# Designing a minibinder for a putative cystathionine beta-synthase

The target is a putative cystathionine beta-synthase from Planctomycetota.

Target sequence: MLVCPNCGADDLIEGDDQCDVCQQPLTDLFIRVPECSVEASLLRDQVGELPVHPPVYVEPSTTVGDALRLMVDNGIGCVLVVAPDGRGGERLAGIFSERDAVVRFGAEAAAAHDKPISRYMTANPAVVSASDKIAFAIQKMDVGGYRHLPVMEDAKPVSLISIRDILRYLTERAAAATG

Starting binder: PPLTLSEQLDEVARFLRRIDREAAAGEETIRSRARANDILFFMFRPIHFKMFGRDFSAFGNGY

This is the structural model for those sequences.
Amino acid sequence: MLVCPNCGADDLIEGDDQCDVCQQPLTDLFIRVPECSVEASLLRDQVGELPVHPPVYVEPSTTVGDALRLMVDNGIGCVLVVAPDGRGGERLAGIFSERDAVVRFGAEAAAAHDKPISRYMTANPAVVSASDKIAFAIQKMDVGGYRHLPVMEDAKPVSLISIRDILRYLTERAAAATG
Amino acid sequence: PPLTLSEQLDEVARFLRRIDREAAAGEETIRSRARANDILFFMFRPIHFKMFGRDFSAFGNGY
Repeated sequence: MLVCPNCGADDLIEGDDQCDVCQQPLTDLFIRVPECSVEASLLRDQVGELPVHPPVYVEPSTTVGDALRLMVDNGIGCVLVVAPDGRGGERLAGIFSERDAVVRFGAEAAAAHDKPISRYMTANPAVVSASDKIAFAIQKMDVGGYRHLPVMEDAKPVSLISIRDILRYLTERAAAATG
Repeated sequence: PPLTLSEQLDEVARFLRRIDREAAAGEETIRSRARANDILFFMFRPIHFKMFGRDFSAFGNGY
């Protein structure tokens, strides 16, 4: 069974040059028929089956230093930046991760600590939904270089998944397949 | 000979256990967590290629 790497459609026919659902050209992004139960699990199982990690939220004005302290204190790899949506609710404005801290600050970390997180966050981050296939989330992480993806429900982030979560899931499925 | 998918996943499992032990011991820092996630990401790429048969050329330094 072939899976579209763009939209996760799982009814593709080998030899098609476009996905019937999203029109993704398939000549450059061919997904093979699964060779084992681990691959089949990724194509069948949804992001919502991964462990739920409630996000830690900050405001755009939260300082970098405070965000880093929250990450350390909570043992987490990133924070989500939320801002008012103009209708009494909140919207996802950005993401800031431990990788951002290492990559963006380097020798200048002390100078950044008093600055608002909105200056260093990734605005409008890539996201997934709980109903997306795990294979789709994997493709997003690989192509985009993301180690974290917010999981959205009704335009709100409800969970966070990481490359650790994905790989832990794969290793657990592989162990079950050999047992 | 090149590692099989099963052998690659075994390496990932061993690495995951190591970083979990370091976190439980209170030895994890922002920098070490970022490095561990980078290592996991790069261990994942050849696994992704074996499973899906594609070499995704776009590779960003994301979050």

All structures and outcomes here are computed rather than measured, with effects on binding predicted from computational models of the interface.

## Mutant 1

Binder R31 rests against target V102, while binder F59 has no steady partner. What do R31->A and F59->N do?

Result: The modelled interface is about as good as before, and the starting design stays. A31 only grazes target V102, and N59 brushes target V143 to G145. The arginine's packing seems to contribute little.

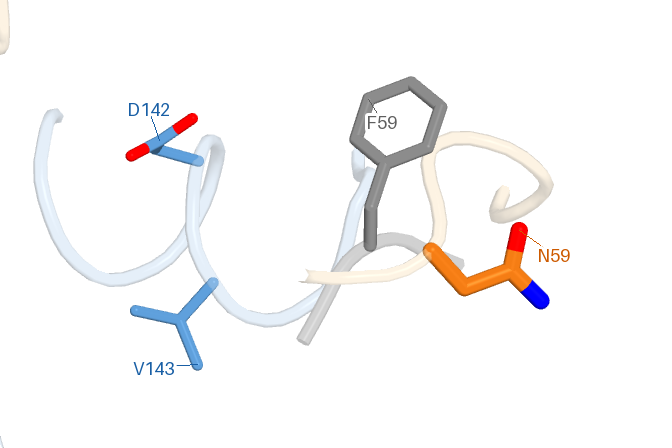
F59->N near target D142 and V143, with the old side chain gray, the new one orange and target residues blue. Each close-up shows one of several predicted models, with close polar atoms joined by dashes; the description keeps to bonds found in a majority of the models.

## Mutant 2

Binder D20 pairs with target R168, I30 lies against target L68, M71 and V72, F41 against target D142, G145 and R147, and Y63 against target Y146 and H148. How do D20->A, I30->H, F41->Q and Y63->H fare?

Result: The calculation strongly disfavors them and finds no reliable placement for the binder. Removing a salt bridge while making three packing residues more polar may be the cause.

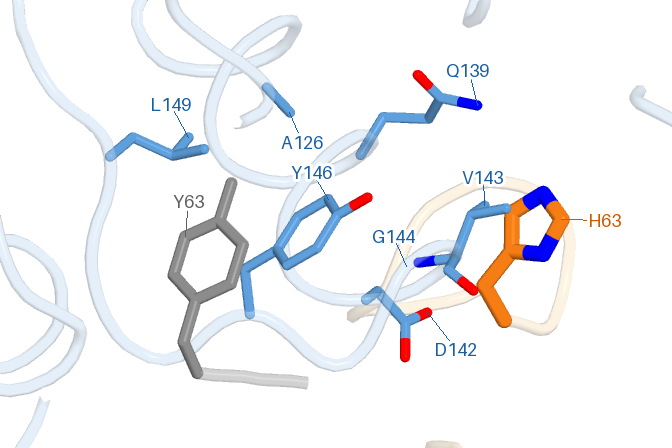
Y63->H overlaid on the earlier pose, with target residues including A126, D142 and Y146.

## Mutant 3

Binder A13 touches target T171, L40 meets target I163, R164 and L167, M51 meets target E39 and L42, and F59 is unpartnered. What follows from A13->E, L40->T, M51->E and F59->Y?

Result: The mutant is predicted to bind much more weakly. Its position is too uncertain to read contacts from, but charged or shorter side chains plausibly fit those packing sites poorly.

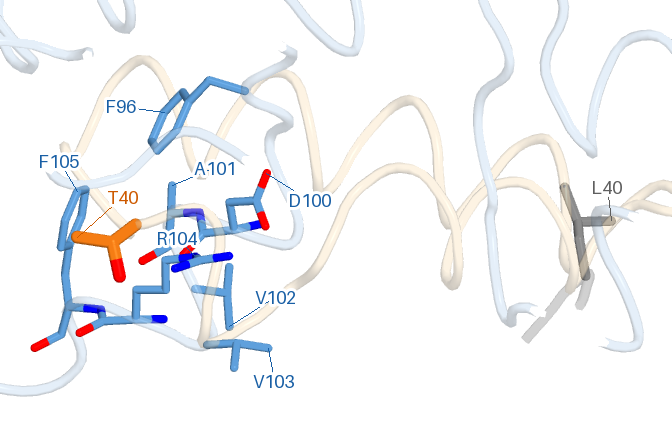
L40->T overlaid on the earlier pose, with target F96 and D100 to F105.

## Mutant 4

Binder A34 touches target E98, F41 lies on target D142, G145 and R147, and binder F42 and G53 graze target R147 and F30 respectively. What happens with A34->L, F41->A, F42->V and G53->F?

Result: The modelled interface deteriorates sharply. The binder docks differently, with L34 on target E39, V42 on target L43, F53 on target F136 and Q139, and A41 unpartnered. Added bulk at 34 or the missing ring at 41 could have unseated it.

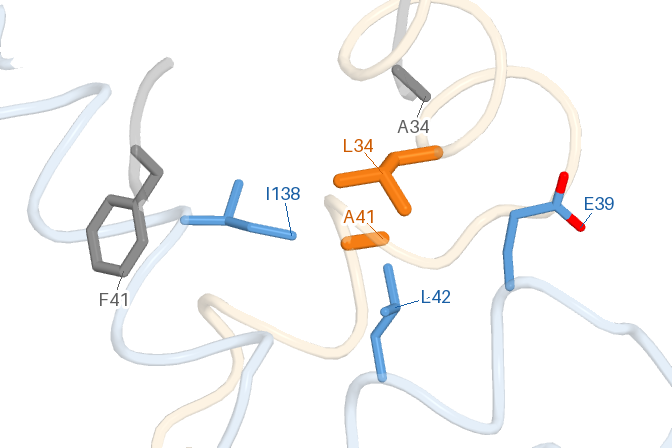
F41->A and A34->L with target E39, L42 and I138, the old binder overlaid on the new pose.

## Mutant 5

In the binder's second helix, F44 contacts target I138, I163, L167 and L170, while H48 touches target I138 and hydrogen-bonds to target D142. What do F44->L and H48->L change?

Result: The modelled interface improves, making this the best design so far. L44 keeps target I138, I163 and L167, and L48 lies against target I138 and D142 without the hydrogen bond. Leucine may suit both the helix and this largely nonpolar patch, though neither substitution is tested alone.

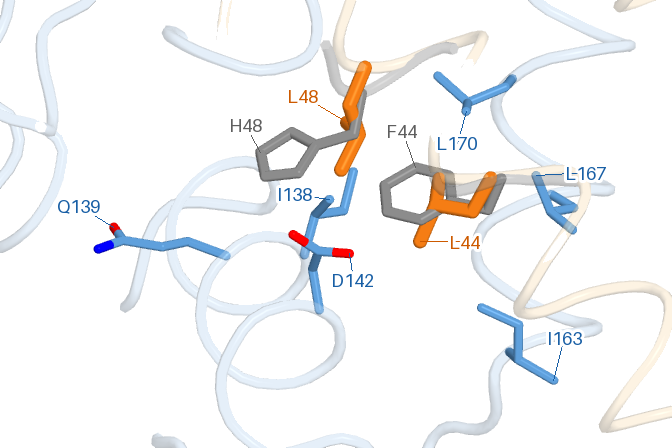
F44->L and H48->L among target I138, D142, I163, L167 and L170.

## Mutant 6

Binder A13 touches target T171, binder L40 and F41 cover the area around target I163 and R147, and F52 meets target I31 and L42. How do A13->S, L40->F, F41->H and F52->N compare?

Result: Predicted binding is far weaker. S13 and F40 keep their predecessors' partners, but H41 meets only target R147 and I163, and N52 merely skims target F30. Binder L16 and I19 also lose contacts. Lost nonpolar packing is a likely cause.

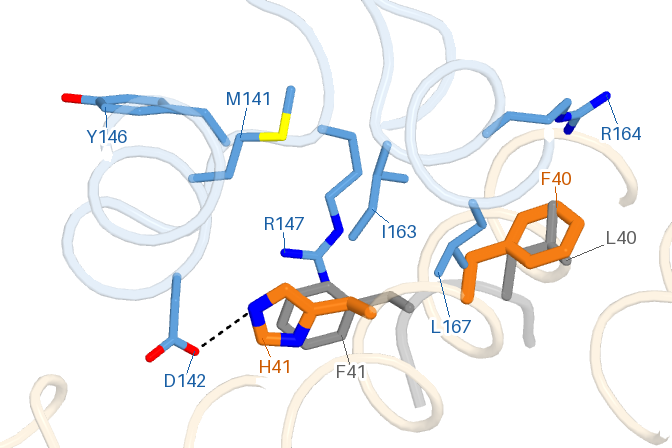
F41->H and L40->F with target residues including D142, R147, I163 and L167.

## Mutant 7

Binder R45 forms a salt bridge with target D142 and hydrogen-bonds to its backbone, while binder R54 grazes target I31 and Q139. What comes of R45->Q and R54->E?

Result: The calculation shows no clear preference, so neither is kept. Q45 hydrogen-bonds to target D142, and E54 has no steady partner. A neutral hydrogen bond donor may be enough at 45.

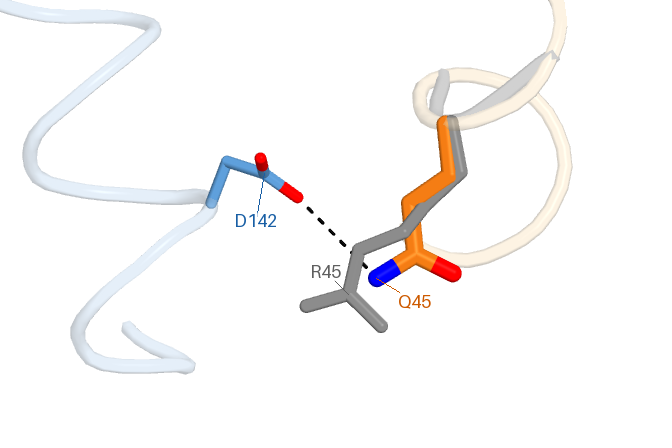
R45->Q beside target D142.

## Mutant 8

Binder Q8 and P46 lack steady target contacts, F42 grazes target R147, and R45 pairs with target D142. What about Q8->L, F42->R, R45->Q and P46->A?

Result: This mutant is predicted to bind more tightly, and all four substitutions join the best design so far. Of the four, only Q45 has a steady contact, a hydrogen bond to target D142, so the contacts do not explain the gain. Removing proline may steady the second helix.

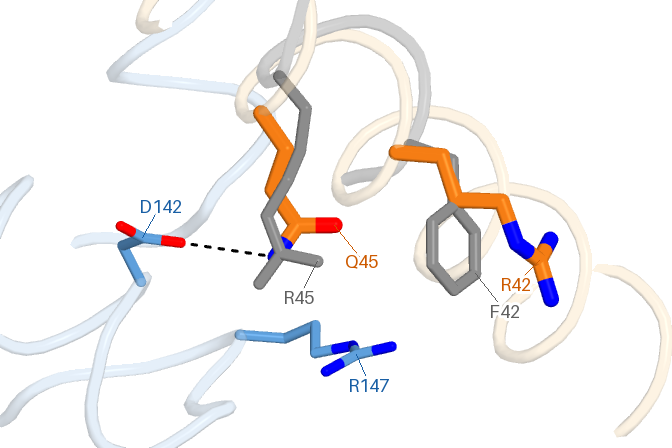
R45->Q and F42->R with target D142 and R147.

## Mutant 9

Binder L16 rests on target L167 and R168, I30 on target L68, M71, V72 and E98, and binder S57 and A58 skim target Q139 and P5 respectively. How do L16->G, I30->Y, S57->Q and A58->T fare?

Result: They are disfavored by the calculation. G16 loses contact, and Y30 retains target L68 but otherwise turns to target A101 and V102. T58 gains a hydrogen bond to the target's D142 backbone, apparently too little compensation. Glycine may also loosen the first helix.

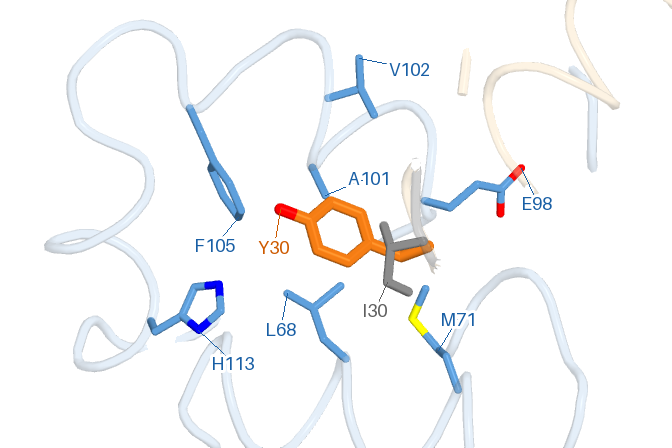
I30->Y with target residues including L68, M71, A101 and V102.

## Mutant 10

Binder L9 contacts target L170 and A174, A13 touches target T171, D38 forms salt bridges with target R99 and R147, and A58 grazes target P5. What do L9->R, A13->F, D38->N and A58->L do?

Result: The modelled interface deteriorates. R9 leaves target L170, F13 only brushes target T171, N38 retains just a hydrogen bond to target R147, and L58 is unpartnered. Lost charge pairing and a poorer fit along the first helix could both contribute.

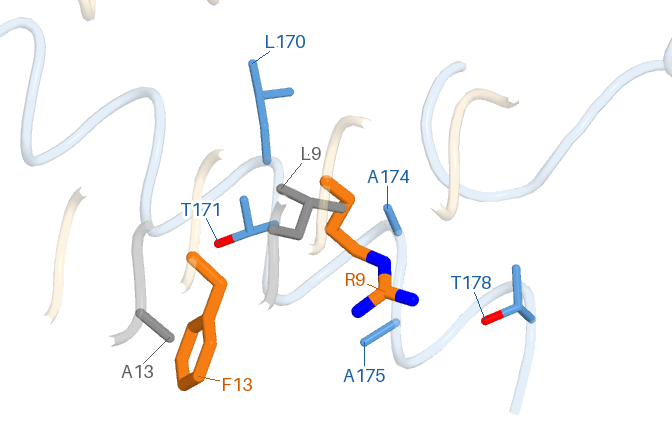
L9->R and A13->F near target L170, T171, A174 and A175.

## Mutant 11

Neither E22 nor I39 of the binder steadily touches the target. What follows from E22->A and I39->T?

Result: Predicted binding is essentially unchanged, and neither is adopted. Both positions remain out of contact, which probably explains their tolerance.

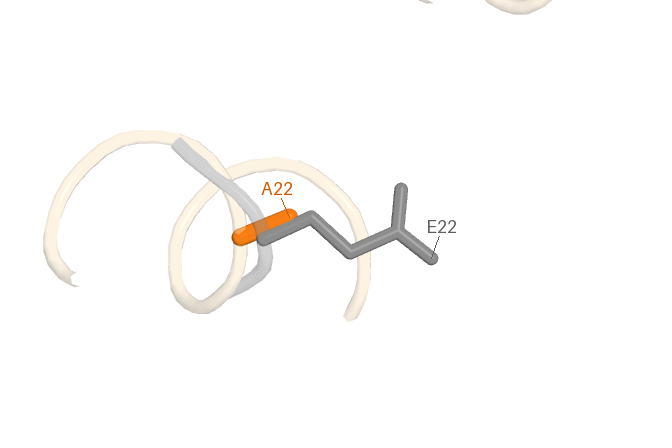
E22->A, with no target residue close enough to draw.

## Mutant 12

Binder A23 has no steady partner, and L48 lies against target I138 and D142. What do A23->R and L48->F do?

Result: The modelled interface holds level, and the best design so far stands. F48 meets target I138 and Q139. R23 hydrogen-bonds to the target's G75 backbone but approaches target R164, where repulsion may offset the gain.

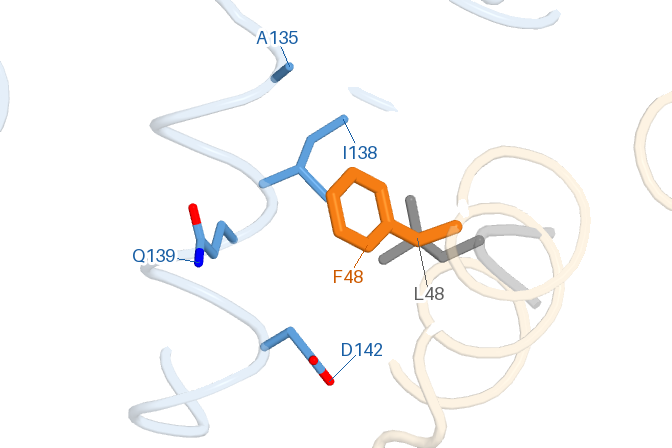
L48->F with target A135, I138, Q139 and D142.

## Mutant 13

Binder E28 pairs with target R164, F41 contacts target M141, D142, G145 and R147, F52 contacts target I31, E39, L42 and L43, and N61 grazes target N6. What happens with E28->Y, F41->A, F52->M and N61->D?

Result: The mutant is heavily disfavored by the calculation. Y28 loses the salt bridge, A41 hardly reaches the target, and M52 keeps only target E39. Binder L40, L44 and L48 shed contacts too. A new salt bridge from D61 to target R99 seemingly cannot replace so much packing.

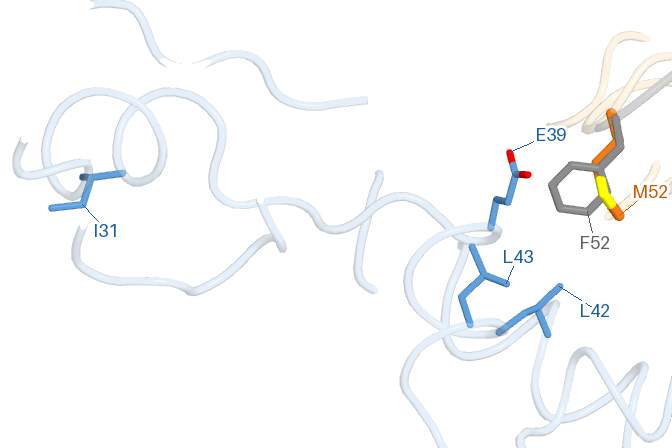
F52->M with target I31, E39, L42 and L43.

## Mutant 14

In the best design so far, binder G62 and Y63 only brush target N6 and F136 respectively. What do G62->A and Y63->Q change?

Result: The calculation rates the mutant about equal, and it is not kept. Neither new residue has a steady contact, suggesting that this end now contributes little.

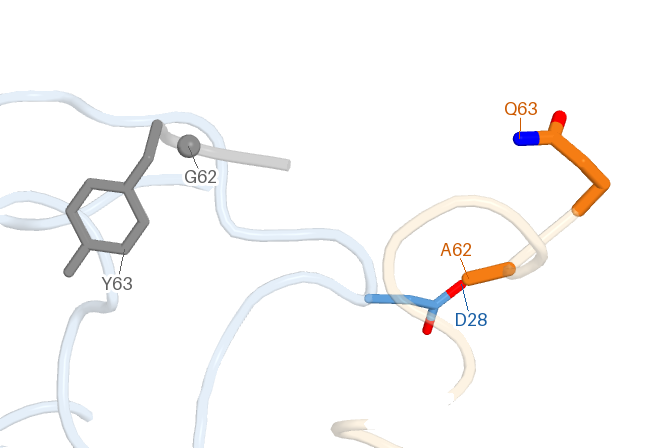
Y63->Q and G62->A with target D28, the old binder overlaid on the new pose.

## Mutant 15

Binder N37 hydrogen-bonds to target E98 and R164, and binder Y63 skims target F136. How do N37->D and Y63->Q fare?

Result: Predicted binding hardly moves, so neither is carried forward. Q63 is unpartnered, while D37 gains a salt bridge to target R164 but sits near negatively charged target E98. Attraction and repulsion may cancel.

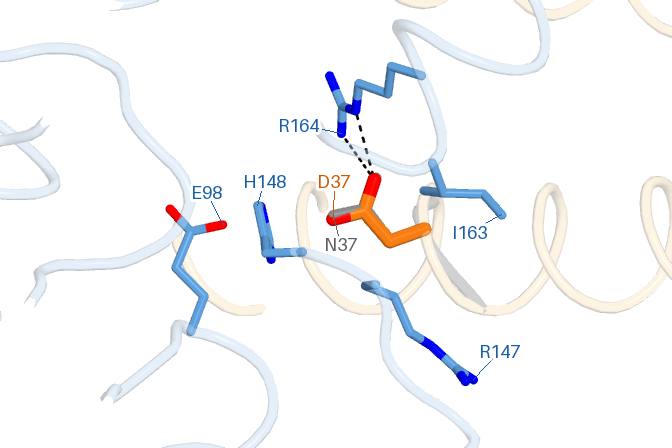
N37->D among target E98, R147, H148, I163 and R164.

## Mutant 16

Binder M51 contacts target V38, E39 and L42, F56 contacts target I138 and Q139, and binder S57 and A58 make only glancing contacts. What comes of M51->L, F56->K, S57->A and A58->Y?

Result: The modelled interface is comparable, and the mutant is not adopted. The binder shifts, leaving L51 and Y58 in light contact and K56 and A57 unpartnered. New packing of binder I47 on target L170 and binder F59 on target Q139 may compensate.

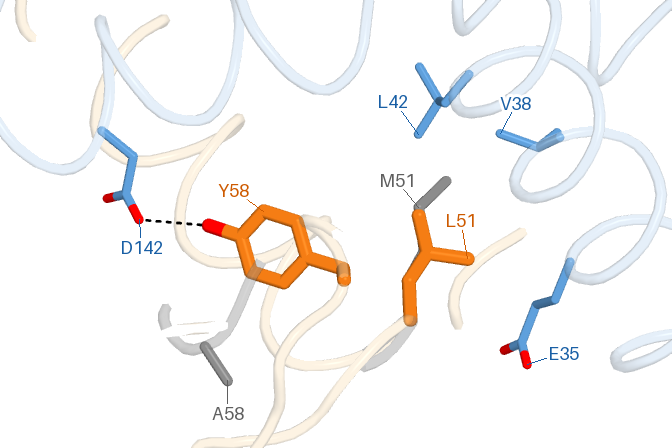
A58->Y and M51->L with target E35, V38, L42 and D142, the old binder overlaid on the new pose.

## What does this target want from a binder?

The overall best is mutant 8, predicted to bind much more tightly than the start, with a confidently modelled interface. It carries Q8->L, F42->R, F44->L, R45->Q, P46->A and H48->L.

Final binder: PPLTLSELLDEVARFLRRIDREAAAGEETIRSRARANDILFRMLQAILFKMFGRDFSAFGNGY

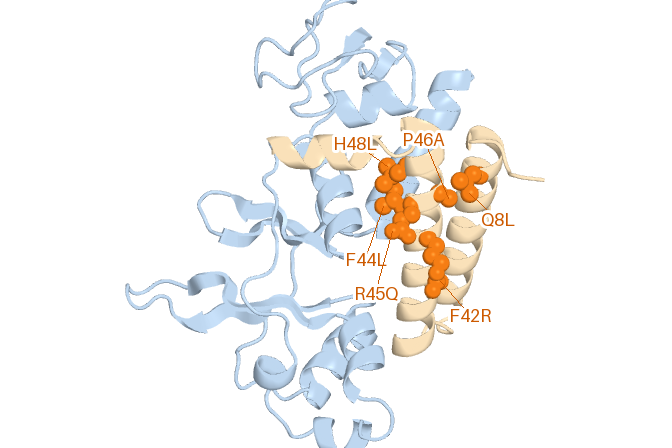
The final complex, with the target pale blue, the binder pale orange and substituted side chains as orange spheres.

The predictions favor a second helix with a nonpolar face: binder L40, L44 and L48 over target I138, I163 and L167, binder F41 beside target M141 and R147, and binder F52 against target I31, L42 and L43. Binder I30 covers target L68, M71 and V72, while binder L9, V12 and L16 follow the target helix from L167 to A174. A proline-free second helix may also help.

The favored design sets acidic binder residues against target arginines: D20 with R168, E28 with R164, and D38 with R99 and R147. Binder N37 and Q45 supply hydrogen bonds. Binder positions 22, 39, 62 and 63 tolerate the substitutions tried in this design, as do 37 and 48.

The predictions argue against shrinking the main packing residues, making them polar, or removing those acids. Every mutant replacing binder F41, L40 or F52 fares far worse, although each carries other substitutions, so the individual contributions remain inferred.